The starting design was a three-helix minibinder of 63 residues, set against a helix-turn-helix domain-containing protein from Escherichia coli.

Target sequence: PMTSLKTSIKTITYLSDIGCLEIQGASLASKKGFLPLLLGGMLSVAGRVRHIICTDFSRQWKLRDVSSRLYMSESQLKKKLKEEGCSFTGVLLDVRMGYARRLLQARLPVNRVAAQCGYVSTSYFICVFRECFGVTPHRMLALQEHGQHKSEC

Starting design: SSPMEQGLEEMREMLEEYKAKDPNNKLVDKAMKMLSDVMKNGYDPEPLVDLKNAFVAVMEQFQ

Predicted structure:
């Protein structure tokens, strides 16, 4: 019961967060072999890191936590991510900020958004969010409300 | 059966092939156990992601 509901919510968020598959669309896009669809988004090491982080966005993920789940040393993980042009802290930041934007679209208060993205300090989260998106979370909420109404009118 | 269940069955078939090629491979054994647990327990996101990553690691060993 609780697991089923939680699984549904996380599954939807997980698929949205990786941005590559609609649940039905992925099934319709390929009728050959279901294993490639199941593994979608895991062709890169960065993608595999994102999948792990998406299982619990609020967790204080450390490099060791993720590398052990990938059956790699920390050194191997750093090396492979560098070869892909990214870093663990960069991937973690990107995932958290993408999730934050989705939570704001769902109208969660900014302090709850920060907590659910793994930030202890709401003030720090606001700074990081602004650096990432160029506007504060409160401003993004305001733009969503007014921009959407004006657009439809 | 669902596309998820079909994908997991395909994974099981491949793991059995890898097991035949290297019967003492501990990672294959681990992935097979993880698969069994996922199939019993309703496809919770974290165990499913862990299984997928173990399977990718197996595929890399057999490349």
């Amino acid at each position: 019961p609780m697991t089923s509901l939680k699984t549904s919510i996380k599954t939807i968020t997980y698929l949205s967060d990786i941005g590559c598959l609609e649940i039905q669309g992925a099934s319709l896009a390929s009728k050959k072999g279901f294993l490639p669809l199941l593994l979608g988004g895991m062709l890169s090491v960065a993608g595999r890191v994102r999948h792990i982080i998406c299982t619990d966005f609020s967790r204080q993920w450390k490099l060791r936590d993720v590398s052990s789940r990938l059956y790699m040393s920390e050194s191997q993980l750093k090396k492979k991510l560098k070869e892909e042009g990214c870093s663990f802290t960069g991937v973690l930041l990107d995932v958290r900020m993408g999730y934050a934007r989705r939570l704001l679209q769902a109208r969660l208060p900014v302090n709850r958004v920060a907590a659910q993205c793994g930030y202890v300090s709401t003030s720090y989260f606001i700074c990081v969010f602004r650096e990432c998106f160029g506007v504060t979370p409160h401003r993004m909420l305001a733009l969503q409300e007014h921009g959407q109404h004006k657009s439809e009118c | 059966s669902s596309p998820m269940e079909q994908g997991l069955e395909e994974m099981r078939e491949m793991l059995e092939e890898y097991k035949a090629k290297d019967p003492n491979n501990k990672l294959v054994d681990k992935a097979m156990k993880m698969l069994s647990d996922v199939m019993k327990n309703g496809y919770d996101p974290e165990p499913l992601v862990d299984l997928k990553n173990a399977f990718v690691a197996v595929m890399e060993q057999f490349q």

Every structure and outcome described here was computed rather than measured, so the effects on binding may be mistaken.

The binder's first helix lay against target Phe34, Leu35 and Leu38, with binder Glu10 hydrogen bonding to the backbone of Phe34 and Leu35. Its second helix reached target Tyr71 through Leu27 and Lys30. The third helix supplied most of the interface, running across a largely hydrophobic surface that included target Leu39, Met42, Ile52 and Leu70. Along this helix, binder Glu46, Asp50 and Glu60 formed salt bridges with target arginines. Each new design was made from the best one so far, called the working design, and compared with it.

The first design combined Ala54→Glu and Phe55→Ile, and was predicted to destabilize the complex severely. In the binder's third helix, Ala54 had rested against target Tyr71, and Phe55 against target Leu35 and Leu39. The variant could not be placed reliably on the target. Crowding a charge against the tyrosine and removing an aromatic ring from the leucines could each have been costly.

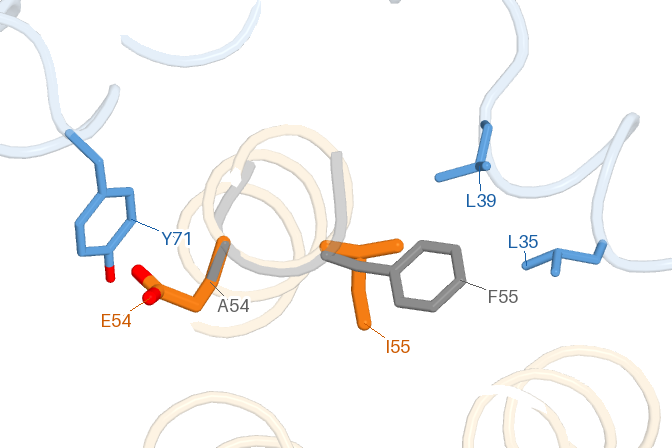
Ala54→Glu and Phe55→Ile laid onto the earlier pose near target Leu35, Leu39 and Tyr71, with old side chains gray, new ones orange and target residues blue. The close-ups each come from a single predicted structure, whose polar contacts are dashed; a bond that most other predictions lack is treated as absent in the text.

Pro45→Gly was expected to leave affinity about the same. The proline, at the start of the third helix, only grazed target Thr55, and glycine made no lasting contact. Apparently little depended on this ring, and the starting design remained the working design.

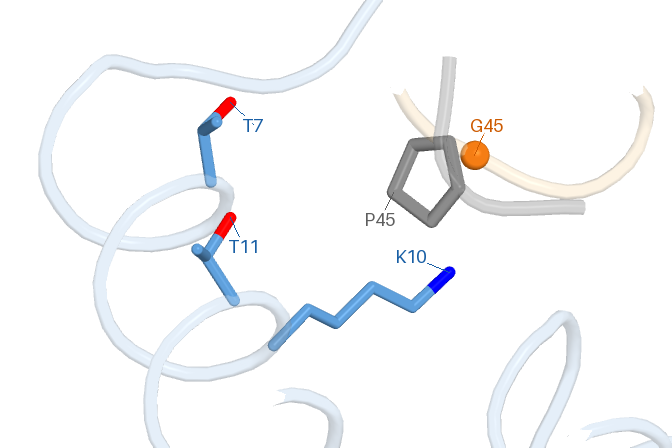
Pro45→Gly, with target Thr7, Lys10 and Thr11.

With Phe55→His, a large loss of affinity was expected. Histidine kept a flat ring where phenylalanine had met target Leu35 and Leu39, yet no dependable binding pose emerged. Its ring is smaller and carries nitrogens that seek hydrogen bonds, which leucine side chains cannot offer. This single mutation suggested that the site needed a hydrophobic partner.

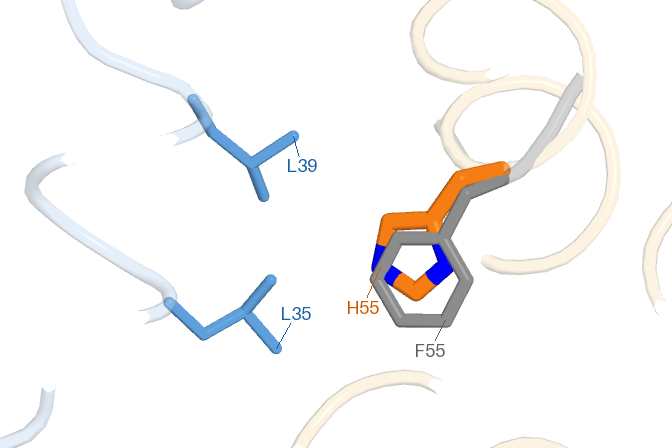
Phe55→His laid onto the earlier pose, with target Leu35 and Leu39.

Pairing Glu46→Trp with Phe55→Leu was predicted to destabilize the complex greatly. Binder Glu46 had touched target Thr55 and formed salt bridges with target Arg59 and Arg69, whereas tryptophan is bulky and uncharged. Leucine kept position 55 hydrophobic but offered less surface to target Leu35 and Leu39. The resulting pose was uncertain, and either mutation might have been responsible.

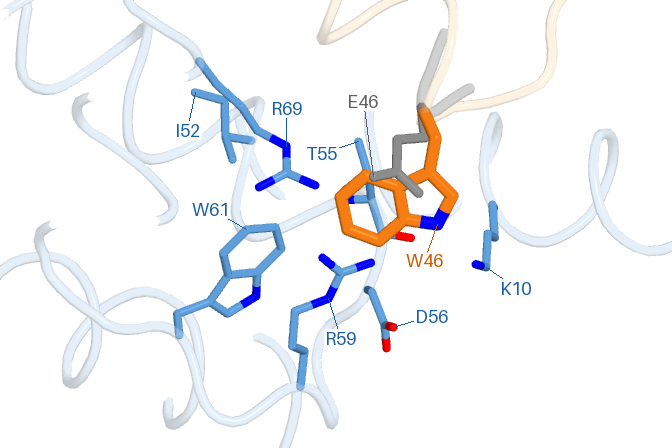
Glu46→Trp laid onto the earlier pose, near target Thr55, Arg59 and Arg69.

Glu10→Asp, in the first helix, was expected to reduce affinity. The glutamate had lain against target Gly33 and Phe34 while hydrogen bonding to the backbone of Phe34 and Leu35, where a target helix begins. Exposed amide groups at the start of a helix suit a carboxylate well. Aspartate has the same charge but is one carbon shorter, so the loss of a well-defined pose suggested that reach mattered.

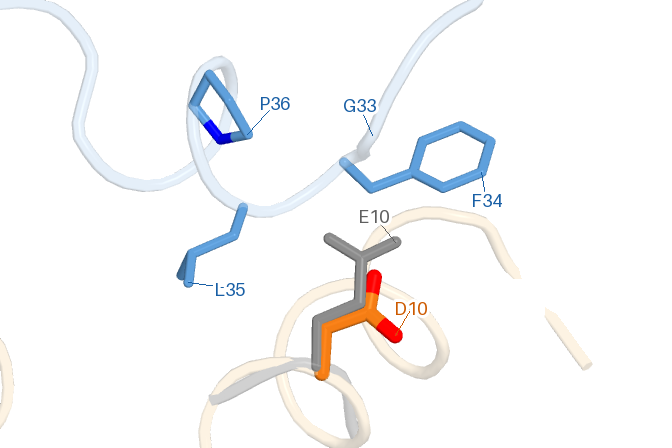
Glu10→Asp laid onto the earlier pose, with target Gly33, Phe34, Leu35 and Pro36.

For Glu60→Ala, the prediction was a much less stable complex. Near the end of the third helix, the glutamate had formed a salt bridge with target Arg48. Alanine cannot make that interaction, and the variant had no convincing placement. The charge pair probably helped hold this end of the starting design in position.

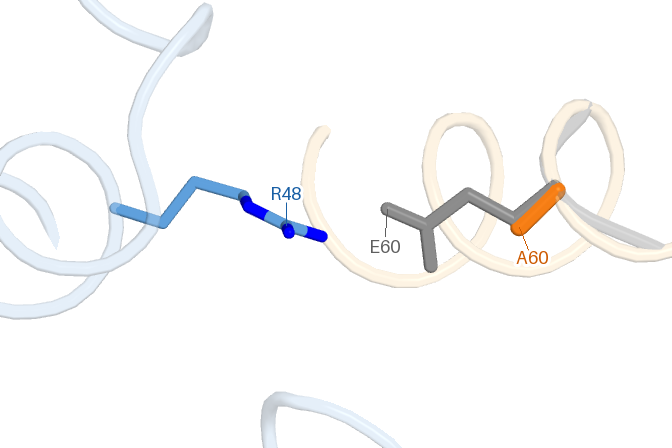
Glu60→Ala laid onto the earlier pose, with target Arg48.

Gly7→Ala together with Glu46→Asp was expected to reduce affinity sharply. Binder Gly7, in the first helix, only brushed target Phe34, Leu35 and Leu38, and even an added methyl group may have crowded them. Aspartate shortened the side chain that had reached target Arg59 and Arg69. Without a trustworthy pose for the variant, neither explanation could be preferred.

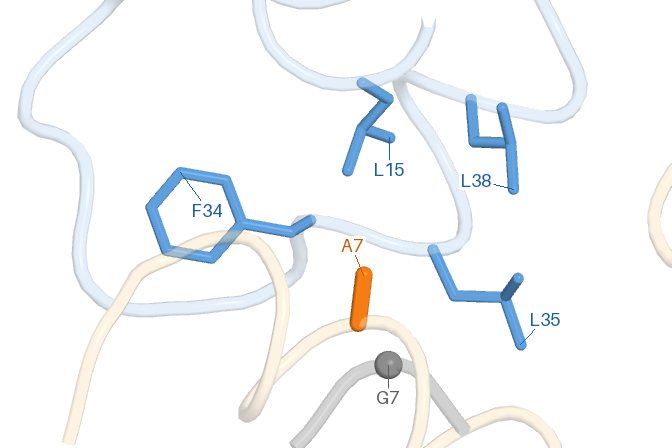
Gly7→Ala, with target Leu15, Phe34, Leu35 and Leu38.

A design carrying Lys30→Ala and Glu46→Phe was predicted to destabilize the complex substantially. The first mutation removed the long side chain that had lain against target Tyr71. The second put an aromatic ring where a carboxylate had paired with arginines. No reliable pose was found, and the two effects could not be separated.

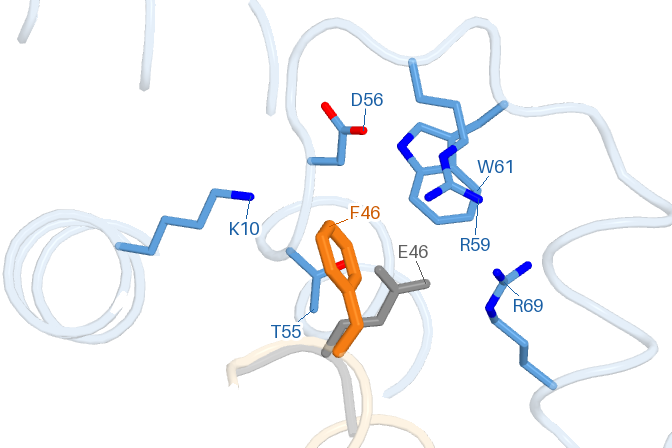
Glu46→Phe laid onto the earlier pose, near target Thr55, Arg59 and Arg69.

Asp44→Ser with Glu46→Thr left the expected affinity essentially unchanged. Binder position 44, in a loop, stayed clear of the target with either residue. Thr46 kept the contact with target Thr55 but gave up the salt bridges to Arg59 and Arg69. Those bridges therefore seemed dispensable, making their loss a poor explanation for the earlier results involving position 46. The working design stayed as it was.

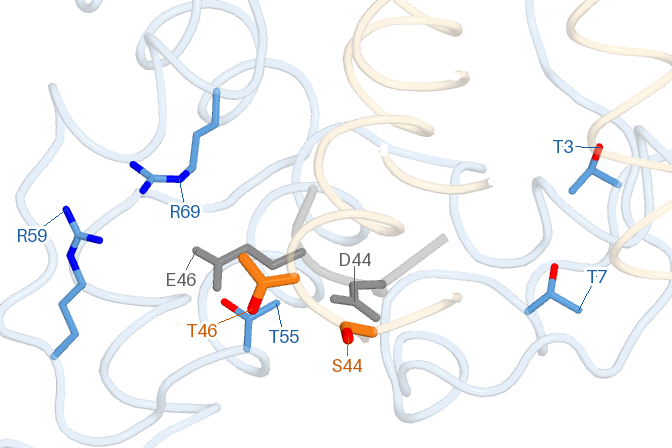
Asp44→Ser and Glu46→Thr, with target residues including Thr55, Arg59 and Arg69.

Asn53→Leu was predicted to stabilize the complex greatly. In the middle of the third helix, asparagine had touched target Arg48 and Leu70. Leucine kept Arg48 and exchanged Leu70 for Met42 and Ile52, while binder Val49 lost its own contact with Ile52. Burying a polar amide without good hydrogen-bond partners is costly, so a hydrocarbon side chain probably suited this hydrophobic patch much better. This became the working design.

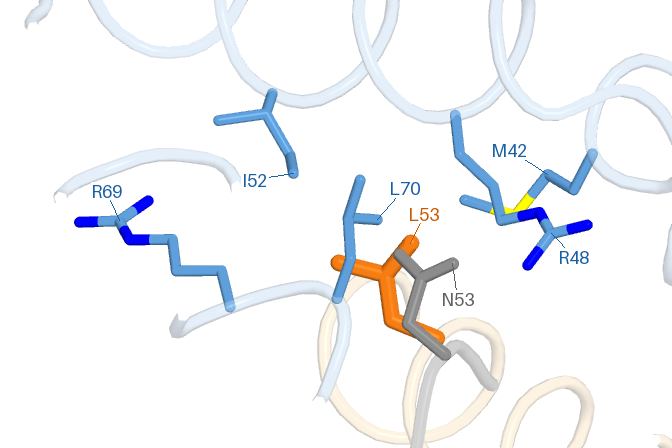
Asn53→Leu, with target Met42, Arg48, Ile52, Arg69 and Leu70.

Introducing Met11→Val and Leu53→Lys was expected to cause a steep fall in affinity. Binder Met11 had reached target Leu35 from the first helix, and valine is shorter and less favorable in helices. Lysine brought a positive charge to the patch formed by target Met42 and Ile52, close to the equally positive Arg48. Both were plausible reasons why the pose became uncertain.

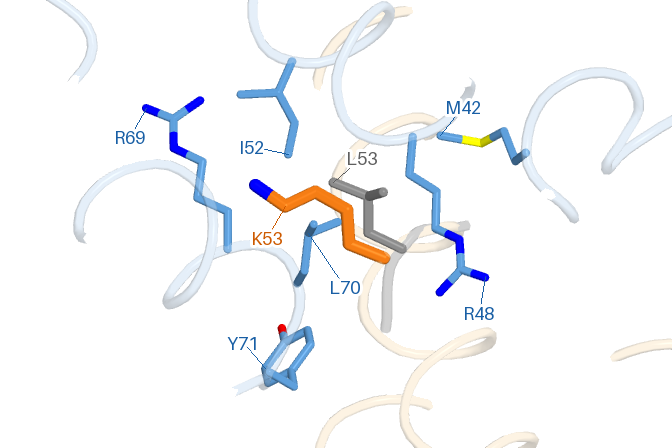
Leu53→Lys laid onto the earlier pose, near target Met42, Arg48, Ile52 and Leu70.

Glu46→Lys was predicted neither to stabilize nor to destabilize the complex appreciably. In the working design, Glu46 no longer formed its salt bridges and simply lay against target Thr55. Lysine did the same. Tolerance of a full charge reversal was further evidence that charge mattered little here, and the mutation was not kept from this design.

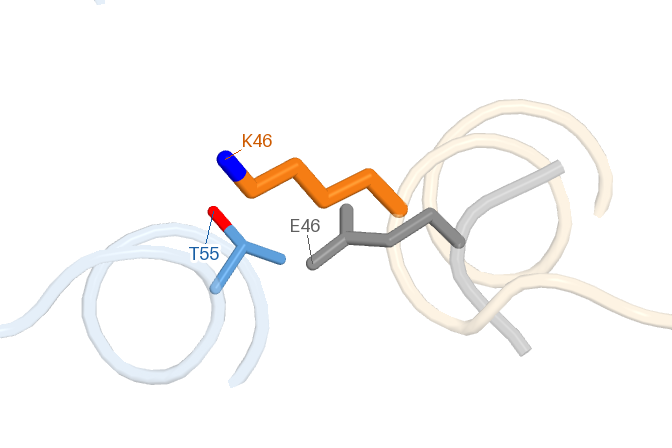
Glu46→Lys, with target Thr55.

Lower affinity was expected from Gln6→His combined with Leu27→Tyr. Histidine preserved the first helix's contact with target Phe34, but the new tyrosine in the second helix lost leucine's contact with target Tyr71, and the binder shifted on the target. The larger ring may have fitted poorly, although neither mutation was tested alone.

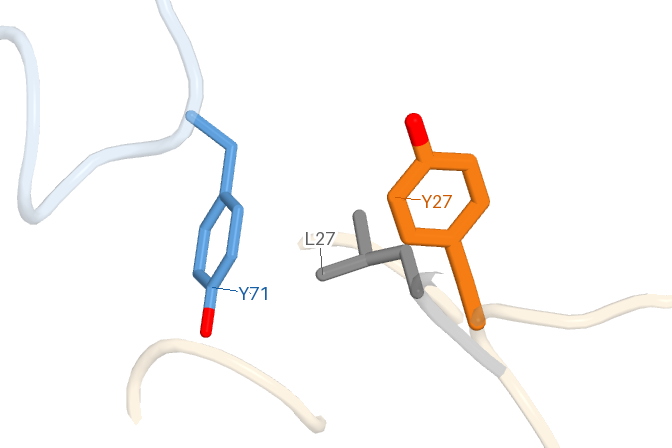
Leu27→Tyr, with target Tyr71.

Leu53→Asp with Val56→Leu was predicted to make the complex far less stable. Aspartate placed a charge where leucine had met target Met42, Arg48 and Ile52, and the binder lost its defined pose despite the chance of pairing with the arginine. That was consistent with a hydrophobic preference at position 53. However, the leucine replacing binder Val56, which had touched target Leu39 and Arg48, might also have contributed.

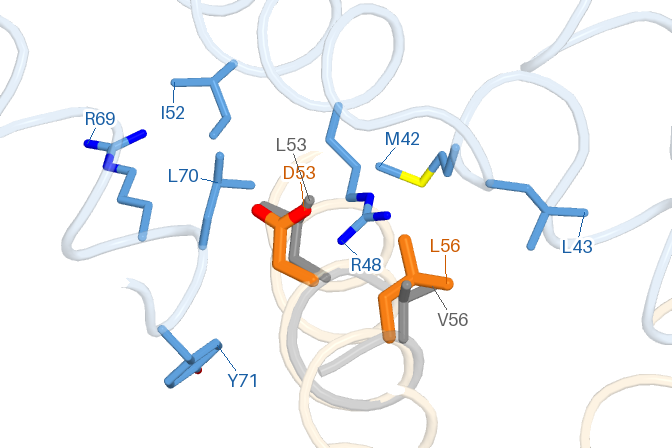
Leu53→Asp and Val56→Leu laid onto the earlier pose, near target Met42, Arg48, Ile52 and Leu70.

The combination of Glu46→Lys and Val56→Ile was expected to enhance affinity. Lys46 again lay against target Thr55, while Ile56 kept valine's contacts with target Leu39 and Arg48 and also reached Met42. Elsewhere, binder Met14 gained a contact with target Lys31, and binder Glu17 formed a salt bridge to it. Since Glu46→Lys alone had made little difference to the same parent, isoleucine was the likely source of the gain. It retains valine's branched shape while adding a carbon to fill space. Both mutations entered the working design.

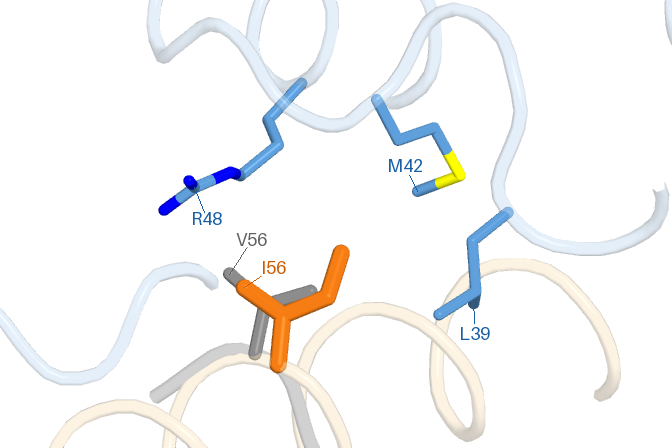
Val56→Ile, with target Leu39, Met42 and Arg48.

Tyr43→Pro brought no clear change in the predicted stability of the complex. Neither residue in this binder loop engaged the target consistently. A contact appeared between binder Met4 and target Leu38 without evident benefit, and Tyr43 was retained.

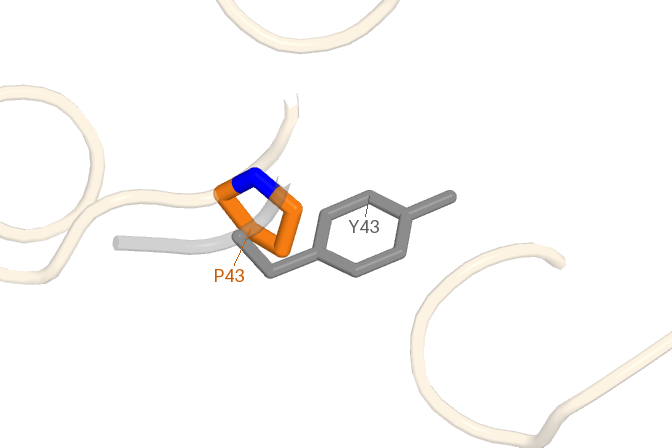
Tyr43→Pro, with no target residue close enough to be drawn.

Leu53→Val together with Val58→Thr was predicted to stabilize the complex. Val53 kept the contact with target Ile52 but traded Met42 and Arg48 for Leu70 and Tyr71, and binder Val49 regained its contact with Ile52. With Ile56 already covering Met42 and Arg48, a smaller hydrophobic residue may have let the third helix settle more evenly. Position 58, in the same helix, made no sustained target contact before or after, but an indirect contribution could not be excluded. Both mutations were carried forward.

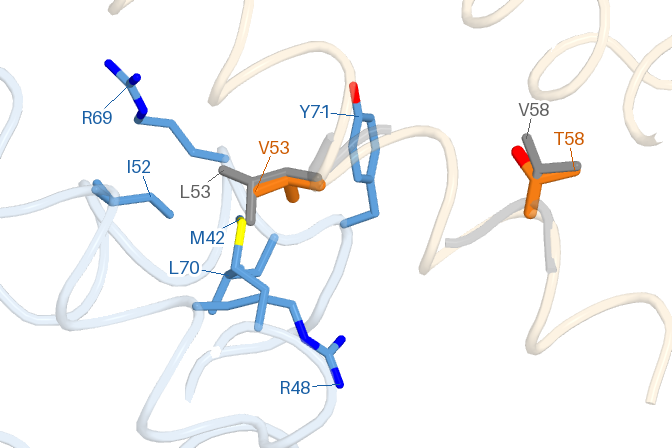
Leu53→Val and Val58→Thr, with target residues including Met42, Ile52, Leu70 and Tyr71.

When Leu8→Phe was combined with Glu60→Gly, affinity was expected to fall. Phenylalanine maintained the first helix's contact with target Leu38. Glycine removed the salt bridge to target Arg48, and binder Lys30 also lost touch with target Tyr71. The result agreed with the earlier cost of Glu60→Ala, though a pose survived this time and Phe8 may have played a part.

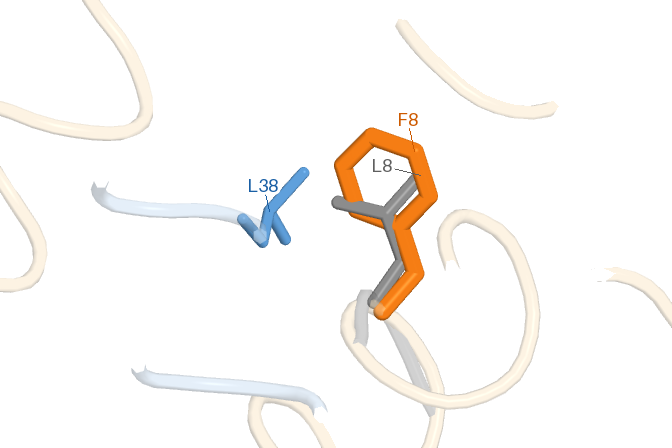
Leu8→Phe beside target Leu38, with the old binder laid onto the new pose.

Glu10→Arg with Met11→Gln was predicted to destabilize the complex severely. Arginine cannot accept hydrogen bonds from the backbone of target Phe34 and Leu35 as glutamate could, and glutamine put a polar amide where methionine had met Leu35. The variant had no credible pose. Either change could have loosened the first helix, and both were discarded.

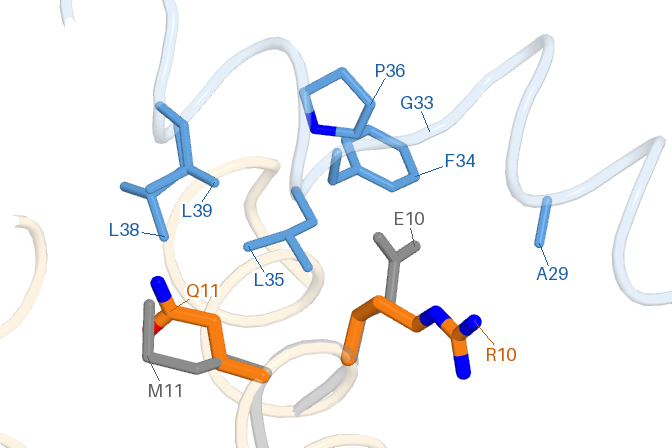
Glu10→Arg and Met11→Gln laid onto the earlier pose, near target Gly33, Phe34, Leu35 and Leu38.

The best design overall was the one produced by Leu53→Val and Val58→Thr. It differed from the start by Glu46→Lys, Asn53→Val, Val56→Ile and Val58→Thr, had a confidently modelled interface, and was expected to have much greater affinity.

Final design: SSPMEQGLEEMREMLEEYKAKDPNNKLVDKAMKMLSDVMKNGYDPKPLVDLKVAFIATMEQFQ

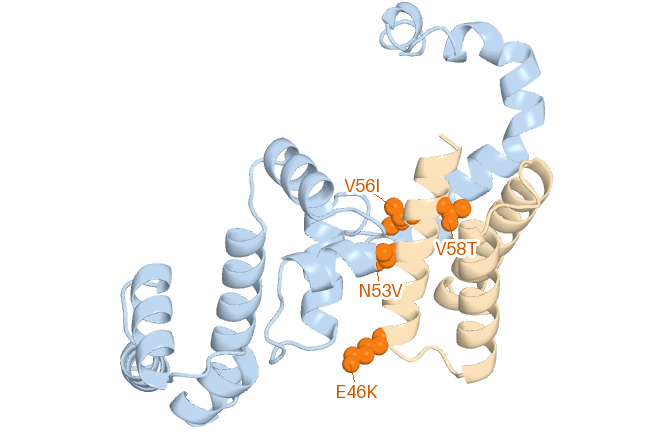
The whole final complex, with the target pale blue, the binder pale orange and the side chains that differ from the start shown as orange spheres.

For this target, the predictions favored a hydrophobic center on the binder's third helix: leucine or valine at position 53 against target Ile52 and its neighbors, isoleucine at 56 against target Leu39, Met42 and Arg48, and phenylalanine at 55 against target Leu35 and Leu39. Around that center they favored two glutamates, with Glu10 reaching the backbone of target Phe34 and Leu35, and Glu60 pairing with target Arg48.

Evidence from paired mutations, which was less certain, supported keeping binder Met11 against target Leu35, and Leu27, Lys30 and Ala54 around target Tyr71. Binder positions 43 to 45 accepted the substitutions tried, and position 46 tolerated threonine or lysine. The predictions argued against shortening either glutamate, making position 55 polar and, more tentatively, placing a charge at position 53.